# Mutations in an antibody Fv directed at a DUF1059 protein

The target was a DUF1059 domain-containing protein from Rhizobiaceae, and the sequence used may represent a single domain of it.

Target sequence: MSRQYIDCREFPSEMKCTIAISADTTEELVNAAVQHAVSVHGEHDTPAFRQEIKKAIHKMEPSRNVA

The site combined helical surface with two loops and was rich in glutamate. The binder was an antibody Fv, with residues numbered sequentially along each chain.

Starting heavy and light chains: VH: EVQLVESGGGLVQPGGSLRLSCAASGFLFHVWDMNWVRQAPGKGLEWVGEIERESYGYTTHYAESVKGRFTISRDDSKNSLYLQMNSLKTEDTAVYYCARSYRYYDRGHLRNSGFDPWGQGTTVTVSS VL: DIVMTQTPLSLSVTPGQPASISCKSSQSLVDSNGNTFLNWVLQKPGQSPQRLIYEVSNRSSGVPDRFSGSGSGTDFTLKISRVEAEDVGVYYCMQVLSLPTFGQGTKLEIK

In silico complex, binder last:
Amino acid sequence: MSRQYIDCREFPSEMKCTIAISADTTEELVNAAVQHAVSVHGEHDTPAFRQEIKKAIHKMEPSRNVA
Amino acid sequence: EVQLVESGGGLVQPGGSLRLSCAASGFLFHVWDMNWVRQAPGKGLEWVGEIERESYGYTTHYAESVKGRFTISRDDSKNSLYLQMNSLKTEDTAVYYCARSYRYYDRGHLRNSGFDPWGQGTTVTVSS
Amino acid sequence: DIVMTQTPLSLSVTPGQPASISCKSSQSLVDSNGNTFLNWVLQKPGQSPQRLIYEVSNRSSGVPDRFSGSGSGTDFTLKISRVEAEDVGVYYCMQVLSLPTFGQGTKLEIK
């Protein structure tokens, strides 16, 4: 599986949030990103919000030695 | 770079219809709320309406002056915002801007960003 | 609807001098959490509007610190400490507590 990530800088905020979260599975990444958004940004964990997060996932570029 | 580009303006007779488009680029369109604002010739700014992002149910709100005649929609797969204008009146003559906004939580408090950025505008002229 | 009233509607300012624009709302712009939903917008000649200040006093990215906003409740002020030639345009206050409304605009010109 290719590495996936979410970059907080791409989401609406007047607060400077520079965190990026990466994982090998969509499920792990969405769970971590939602937990961050709830605890740090005060968002709500809803099915609609989870879909919003899922649509914001990027794939990392291939590399010869991806960890 | 973040860009909004309106199109579809033109000359139309009273009672006619026109559809405006706003093409977005340089940002994650689906996580933002979108607005239409107009400016009649030589006049100030007037908010026309909004459409909220998908996670808020695509809810729309309209200024009283256009309610029932104008419909806002969006297509997130095309990064596009639309304004369908029906039953046009001469007082609808204006430059129409699209503008990005959002509602967000900051430490548990809901905030509203205002409009940033604005598009370049497209001109609608309603006259006989 | 919340009515926004700006004064003056027109200013002519010598470069380097200060400028001040007042905005009054027909009702308080403070929500139940204490947040104030007042923005300032600038439209330069021949250009689209741009956000200048949000939540009363916060400058948008790229806005010089000679611009400052203040006020509370129903009374708000935009100040430019030293007006420059590129500051010409029409300044609008707007509220986003409810359905957005704008002031009439204040035209700033250089003398």

In the starting model, heavy CDR-H1 lay across target E10 to P12 and the helix bearing E52, K55 and A56. CDR-H2 met that helix and target E43, while CDR-H3 reached the target loops at P12 to M15 and G42 to H44.

Each round tested one mutation against the running best. All structures and outcomes were computed, and none was confirmed by experiment.

## The periphery of the interface

In round 1, the computed result for light F37Y was essentially unaltered binding. Neither the phenylalanine nor the tyrosine at this CDR-L1 position made a consistent contact with the target, so the added hydroxyl apparently had no partner there. The starting design remained the running best.

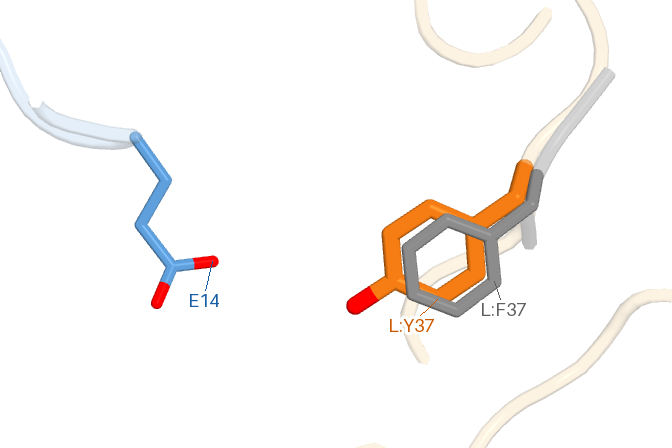
Light F37Y near target E14, with the old binder laid onto the new pose, the old side chain in gray, the new one in orange and the target residue in blue. These views use one predicted model apiece and draw its polar contacts as dashes; a bond that most other predictions lack is treated as absent in the text.

With heavy Y58G in round 2, the binder was predicted to hold the target far more firmly. This CDR-H2 position had no stable contact with the target before or after. Elsewhere, heavy E54 lost its salt bridge to target K55, and heavy Y102 lost a hydrogen bond to target E14, so the contacts did not explain the gain. Glycine adopts backbone angles that other residues disfavor and may have let the loop settle differently. The mutation was carried forward.

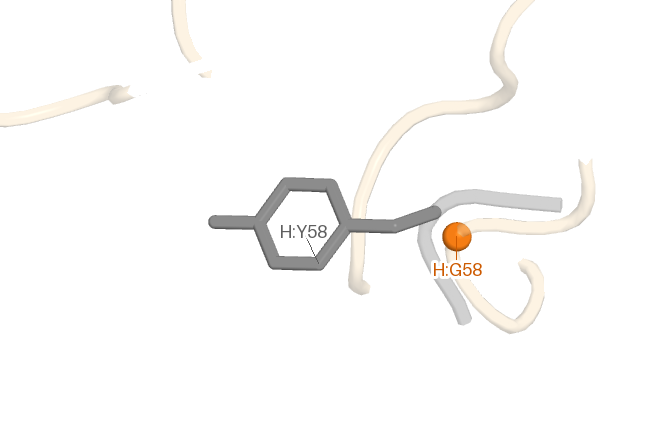
Heavy Y58G, with no target residue close enough to be drawn.

## The target segment from E10 to M15

Once heavy D106F was introduced in round 3, the Fv became a weaker binder in the prediction. The CDR-H3 aspartate had rested against target M15, whereas the phenylalanine only grazed E14 and M15. Heavy Y104 gained a hydrogen bond to target E14, but heavy Y102 stopped packing against that residue. Although an aromatic ring can pair well with methionine, this one seemed to find no snug fit, and the aspartate was kept.

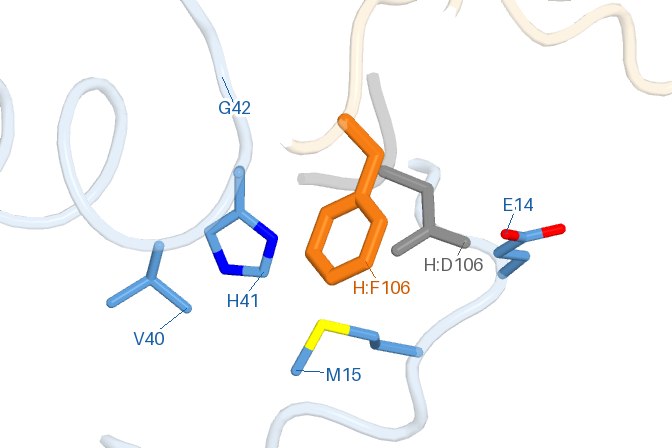
Heavy D106F with target E14, M15, V40, H41 and G42.

When heavy W32R was made in round 4, predicted binding went down sharply. Both side chains lay against target P12, and the only contact lost was between heavy Y102 and target S13. The cost may therefore have come from the quality of the packing: a flat indole stacks well on a proline ring, and a flexible, charged arginine is a poor substitute. Tryptophan stayed in CDR-H1.

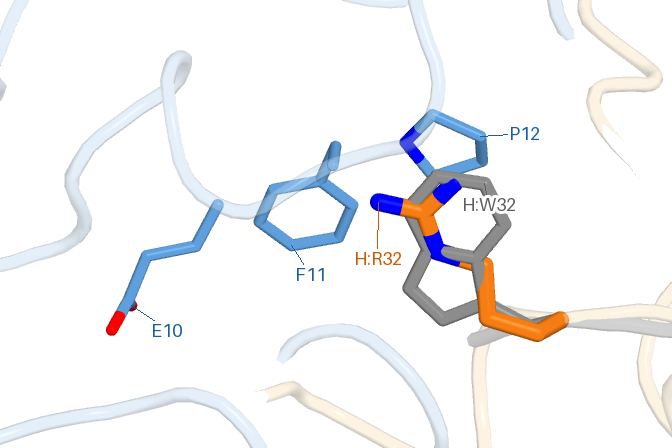
Heavy W32R with target E10, F11 and P12.

On the prediction for round 5, heavy L28D made binding much weaker. The CDR-H1 leucine had packed against target E10 and A56, but with aspartate the binder could not be placed reliably, so no new contacts could be read. A likely cause was the exchange of a nonpolar surface for a negative charge beside the target glutamate. Leucine was retained.

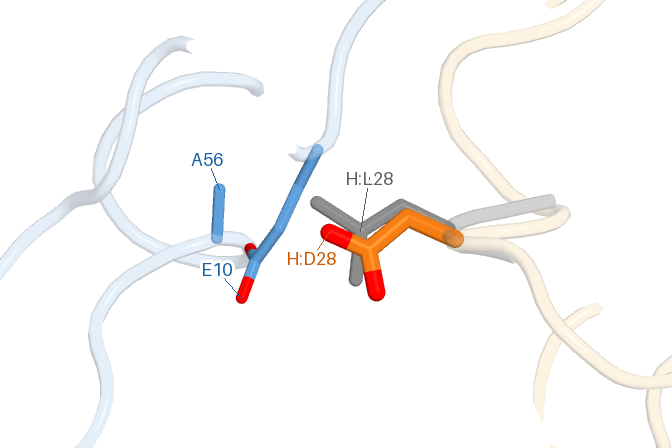
Heavy L28D with target E10 and A56.

## Target M15 and the stretch from H41 to H44

In round 6, the binder with heavy D106T underperformed the running best in predicted binding. Threonine gave up the aspartate's contact with target M15 without forming a lasting one of its own, and neighboring heavy Y105 lost its packing against target H44. Removing the charge was thus not sufficient to help, and the branch next to the threonine backbone may have constrained the loop. The mutation was dropped.

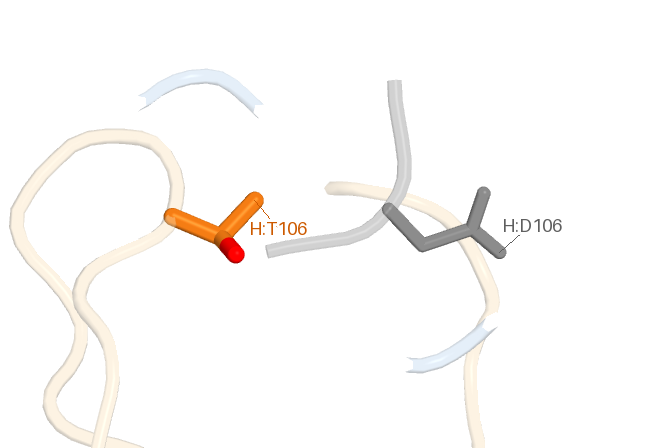
Heavy D106T, with the old binder laid onto the new pose and no target residue near enough to be drawn.

For heavy D106S in round 7, the computed result was tighter binding. In place of the aspartate's packing against target M15, the serine backbone formed a hydrogen bond with the backbone of target H41, while heavy Y102 lost contact with target S13. Since phenylalanine and threonine had also removed the charge, the benefit plausibly came from a small, unbranched side chain that let the main chains approach. Heavy D106S joined Y58G in the running best.

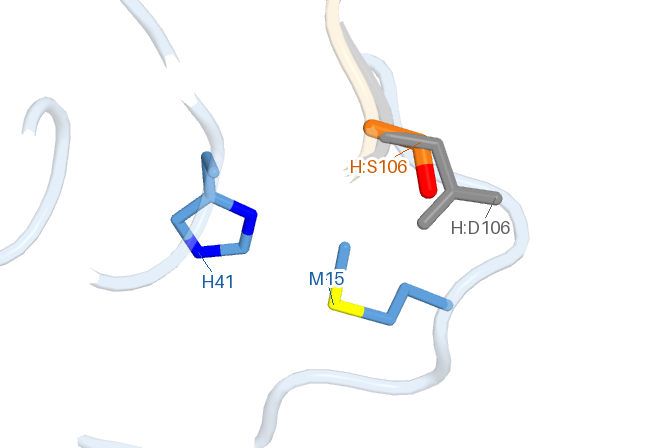
Heavy D106S with target M15 and H41.

With heavy Y105H in round 8, the modelled binder held the target less firmly. The tyrosine had covered target G42, E43 and H44, but the smaller histidine only brushed G42 and H44, and the backbone bond from heavy S106 to target H41 disappeared. New contacts, including a salt bridge from heavy R111 to target E14, did not compensate. The broader tyrosine ring appeared to suit this loop better and was kept.

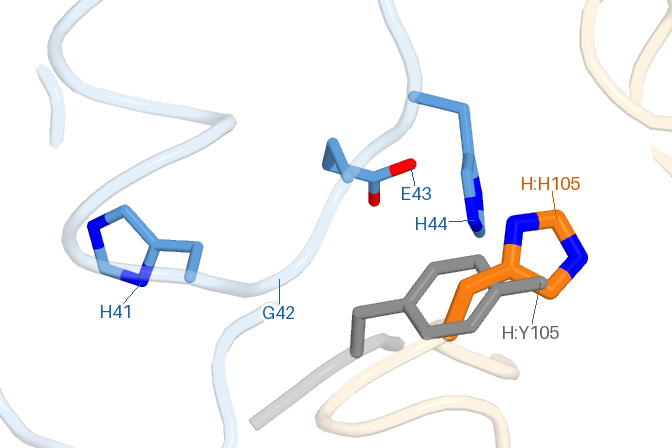
Heavy Y105H with target H41, G42, E43 and H44.

Once heavy R107Y was introduced in round 9, the Fv was predicted to be a much weaker binder. The arginine had been hydrogen bonded to target H41, main chain to main chain, and the tyrosine made no persistent contact. Heavy L28 also came away from target A56. Because the lost bond belonged to the backbone, the side chain probably acted indirectly, through loop shape or the attraction of its positive charge to an acidic site. Arginine was retained.

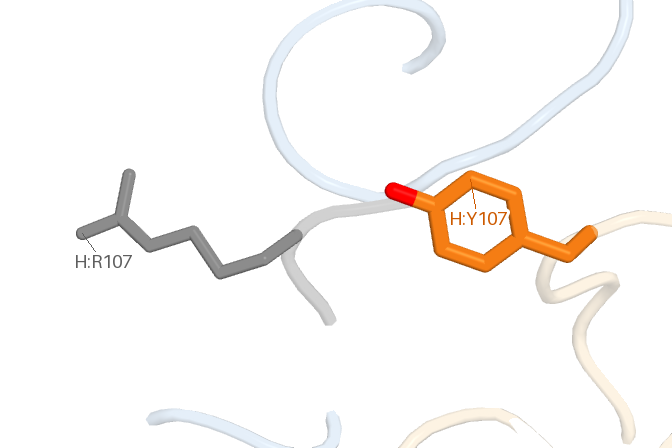
Heavy R107Y, with the old binder laid onto the new pose and no target residue within drawing range.

When heavy Y56E was made in round 10, computed binding fell steeply. In the running best, this CDR-H2 tyrosine lay against target E43 and formed a hydrogen bond with it. Glutamate instead put a negative charge close to that carboxylate, and heavy R53 lost its salt bridge to target E52. Repulsion in place of a favorable contact was the likely cause, and the mutation was discarded.

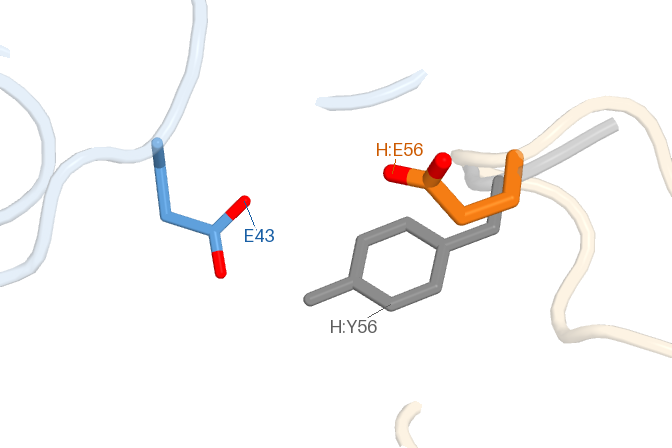
Heavy Y56E with target E43.

## The target glutamates E14, E43 and E52

On the prediction for round 11, heavy S113M made binding weaker. The CDR-H3 serine had made glancing contact with target E14, and methionine found no regular partner. Heavy Y104 and S106 gained hydrogen bonds to target E14, but packing was lost between heavy V31 and target P12 and between heavy Y105 and target G42. The longer side chain may have disturbed the loop while adding no contact itself. Serine was kept.

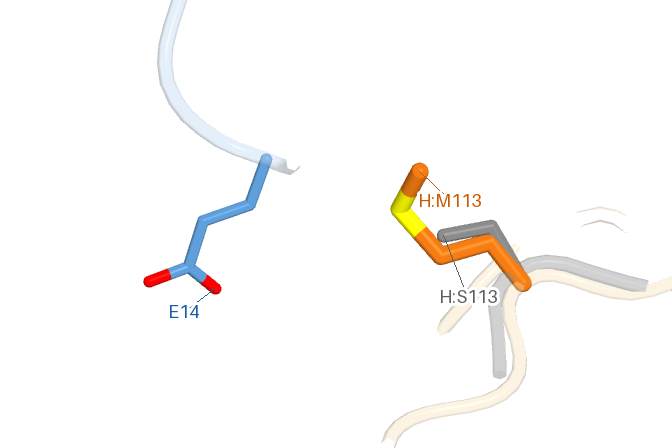
Heavy S113M with target E14.

In round 12, the binder with heavy R53K was predicted to bind less well than the running best. The CDR-H2 arginine had formed salt bridges with both target E43 and E52, whereas lysine engaged only E52. Heavy Y105 also lost its packing against target E43. As the charge was unchanged, the difference pointed to the wide guanidinium group of arginine, which can span neighboring carboxylates. Arginine stayed.

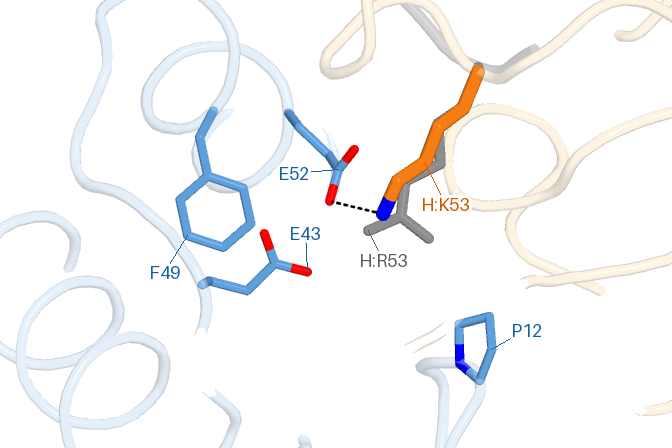
Heavy R53K with target P12, E43, F49 and E52.

The computed result for heavy S113R in round 13 was weaker binding. Where serine had skimmed target E14, arginine skimmed S13 and E14 and formed no salt bridge, despite its complementary charge. Heavy S106 gained a hydrogen bond to target E14, but both it and heavy R107 lost their backbone bonds to target H41. Together with the methionine result, this suggested that long side chains here unsettled CDR-H3. The running best was unchanged.

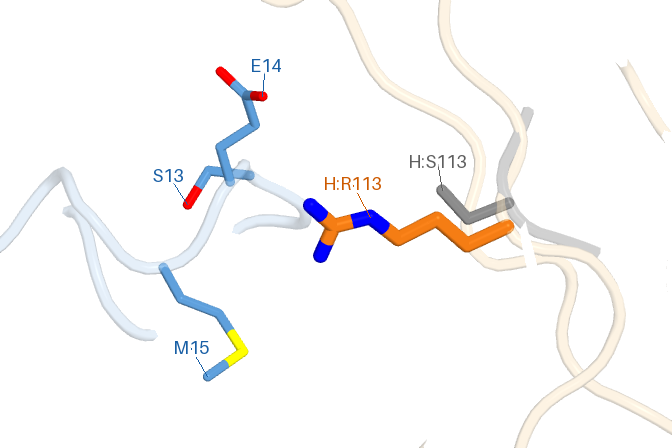
Heavy S113R with target S13, E14 and M15.

With heavy S55H in round 14, the binder was expected to hold the target far less firmly. The CDR-H2 serine had nestled against target A48, F49 and E52 and formed a hydrogen bond to E52. Histidine still touched F49 and E52, but lost A48 and bonded to target E43 instead. The backbone bonds from heavy S106 and R107 to target H41 were also lost. The ring was probably too bulky for this close approach to the helix, and serine was retained.

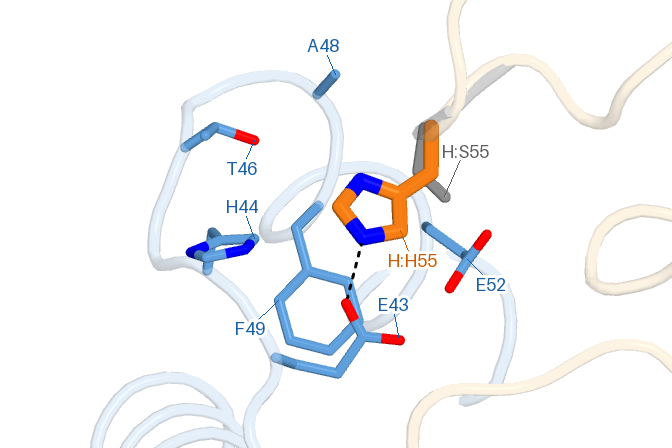
Heavy S55H with target E43, H44, T46, A48, F49 and E52.

## Packing along the target loops and helix

Once heavy Y105L was introduced in round 15, the modelled Fv became a much weaker binder. Of the tyrosine's packing across target G42, E43 and H44, leucine preserved only a light touch on G42. Heavy Y104 withdrew from target P12 and S13, and heavy S106 lost its bond to target H41. Histidine had cost less at this position, consistent with a preference for a flat ring, ideally a large one. Tyrosine was kept.

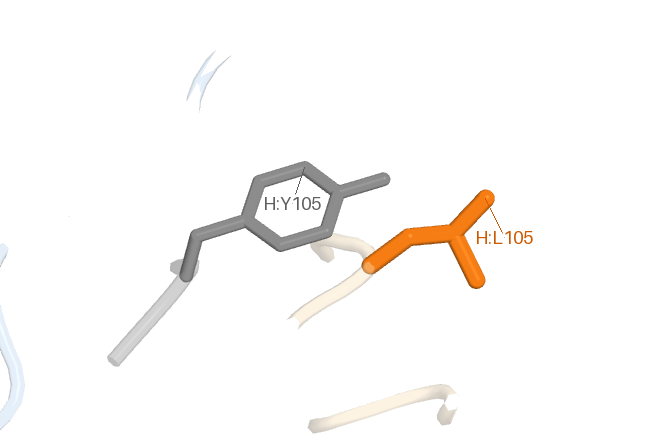
Heavy Y105L, with the old binder laid onto the new pose and no target residue close enough to appear.

When heavy S106L was made in round 16, predicted binding went down. Leucine made no sustained contact, and the backbone bonds to target H41 vanished both here and at heavy R107. Heavy Y102 replaced heavy Y104 against target P12 and S13. Like the phenylalanine and threonine results, this suggested that bulk hindered the close approach that serine allowed. Serine remained in the running best.

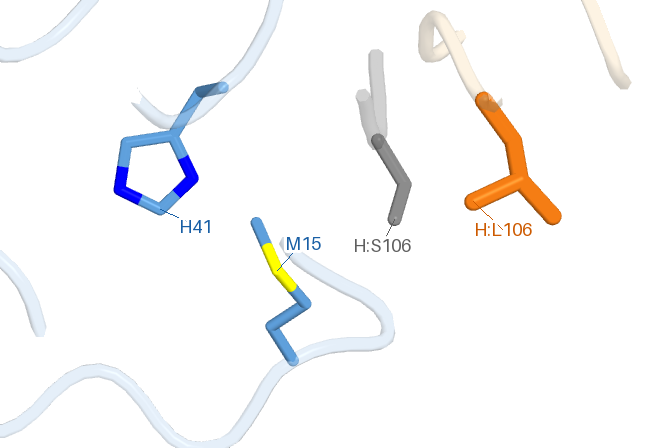
Heavy S106L with target M15 and H41.

On the prediction for round 17, heavy Y104L weakened binding. The tyrosine had lain along target P12, S13 and E14, whereas leucine sat against E43 in the other target loop. Heavy Y105 in turn lost its packing against target G42, E43 and H44. The adjacent tyrosines seemed to work as a pair, each covering one loop, so that replacing this one displaced its neighbor. The mutation was not kept.

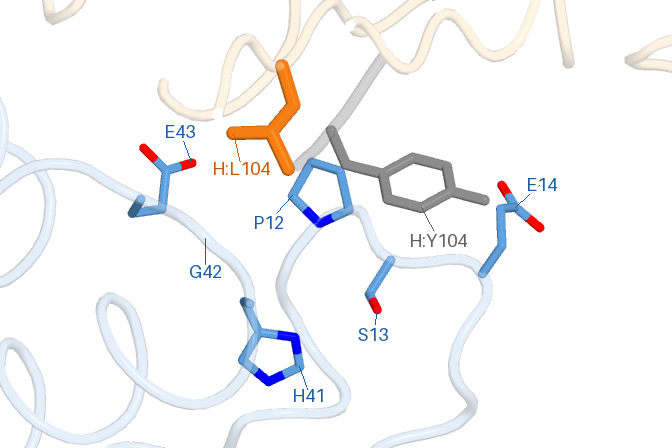
Heavy Y104L with target P12, S13, E14, H41, G42 and E43.

In round 18, the binder with heavy H30L fell far short of the running best in predicted binding. The CDR-H1 histidine had packed against target E52, K55 and A56 and formed a hydrogen bond to the E52 backbone. Leucine still met E52 and K55 but lost A56 and the hydrogen bond, and heavy Y104 and Y105 each lost some packing. The polar ring probably anchored CDR-H1 on the helix in a way that a nonpolar side chain could not. Histidine was retained.

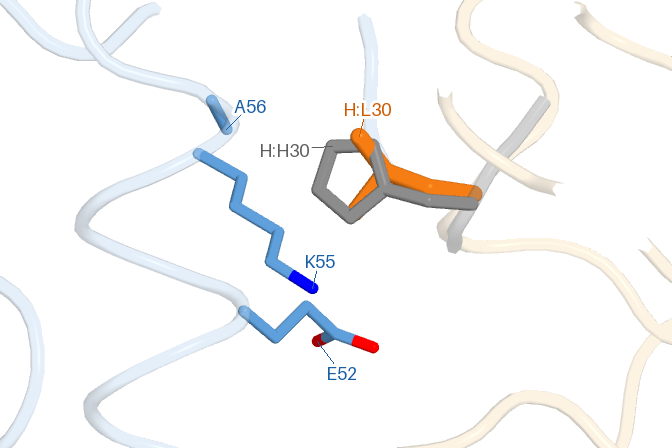
Heavy H30L with target E52, K55 and A56.

## The interface as a whole

The best design overall arose in round 7 and carried heavy Y58G and D106S. It was predicted to bind far better than the starting Fv, and its interface was modelled with moderate confidence.

Final heavy and light chains: VH: EVQLVESGGGLVQPGGSLRLSCAASGFLFHVWDMNWVRQAPGKGLEWVGEIERESYGGTTHYAESVKGRFTISRDDSKNSLYLQMNSLKTEDTAVYYCARSYRYYSRGHLRNSGFDPWGQGTTVTVSS VL: DIVMTQTPLSLSVTPGQPASISCKSSQSLVDSNGNTFLNWVLQKPGQSPQRLIYEVSNRSSGVPDRFSGSGSGTDFTLKISRVEAEDVGVYYCMQVLSLPTFGQGTKLEIK

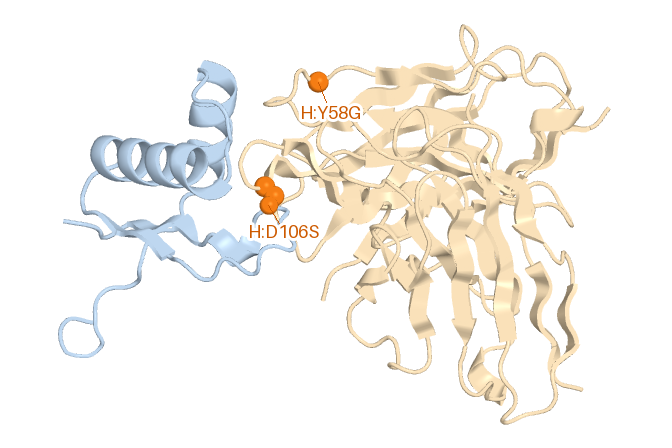
The whole final complex, with the target in pale blue, the binder in pale orange and the changes from the start, heavy Y58G and D106S, as orange spheres.

The predictions favored an interface carried mainly by the heavy chain. In CDR-H1, they favored nonpolar L28 against target E10 and A56, the hydrogen-bonding ring of H30 on the helix, and aromatic W32 on target P12. In CDR-H2, they favored R53 spanning target E43 and E52, small polar S55 against the helix, and Y56 as a neutral partner for target E43. In CDR-H3, they favored the large rings of Y104 and Y105 over the target loops, arginine at 107, and serine at 106 and 113, with the backbone of S106 to G108 bonded to target H41. Glycine was strongly preferred to tyrosine at heavy 58, for reasons the contacts did not reveal. Heavy V31 and Y102 and light R51 and Y54 also touched the target, but their preferences went untested.

The changes to avoid, on these predictions, were acidic side chains beside target glutamates, added bulk at heavy 55, 106 or 113, and smaller or nonaromatic replacements for the contacting rings. Positive charge alone was not enough for this acidic site, which appeared to reward side chains whose shape also fitted its loops and helix.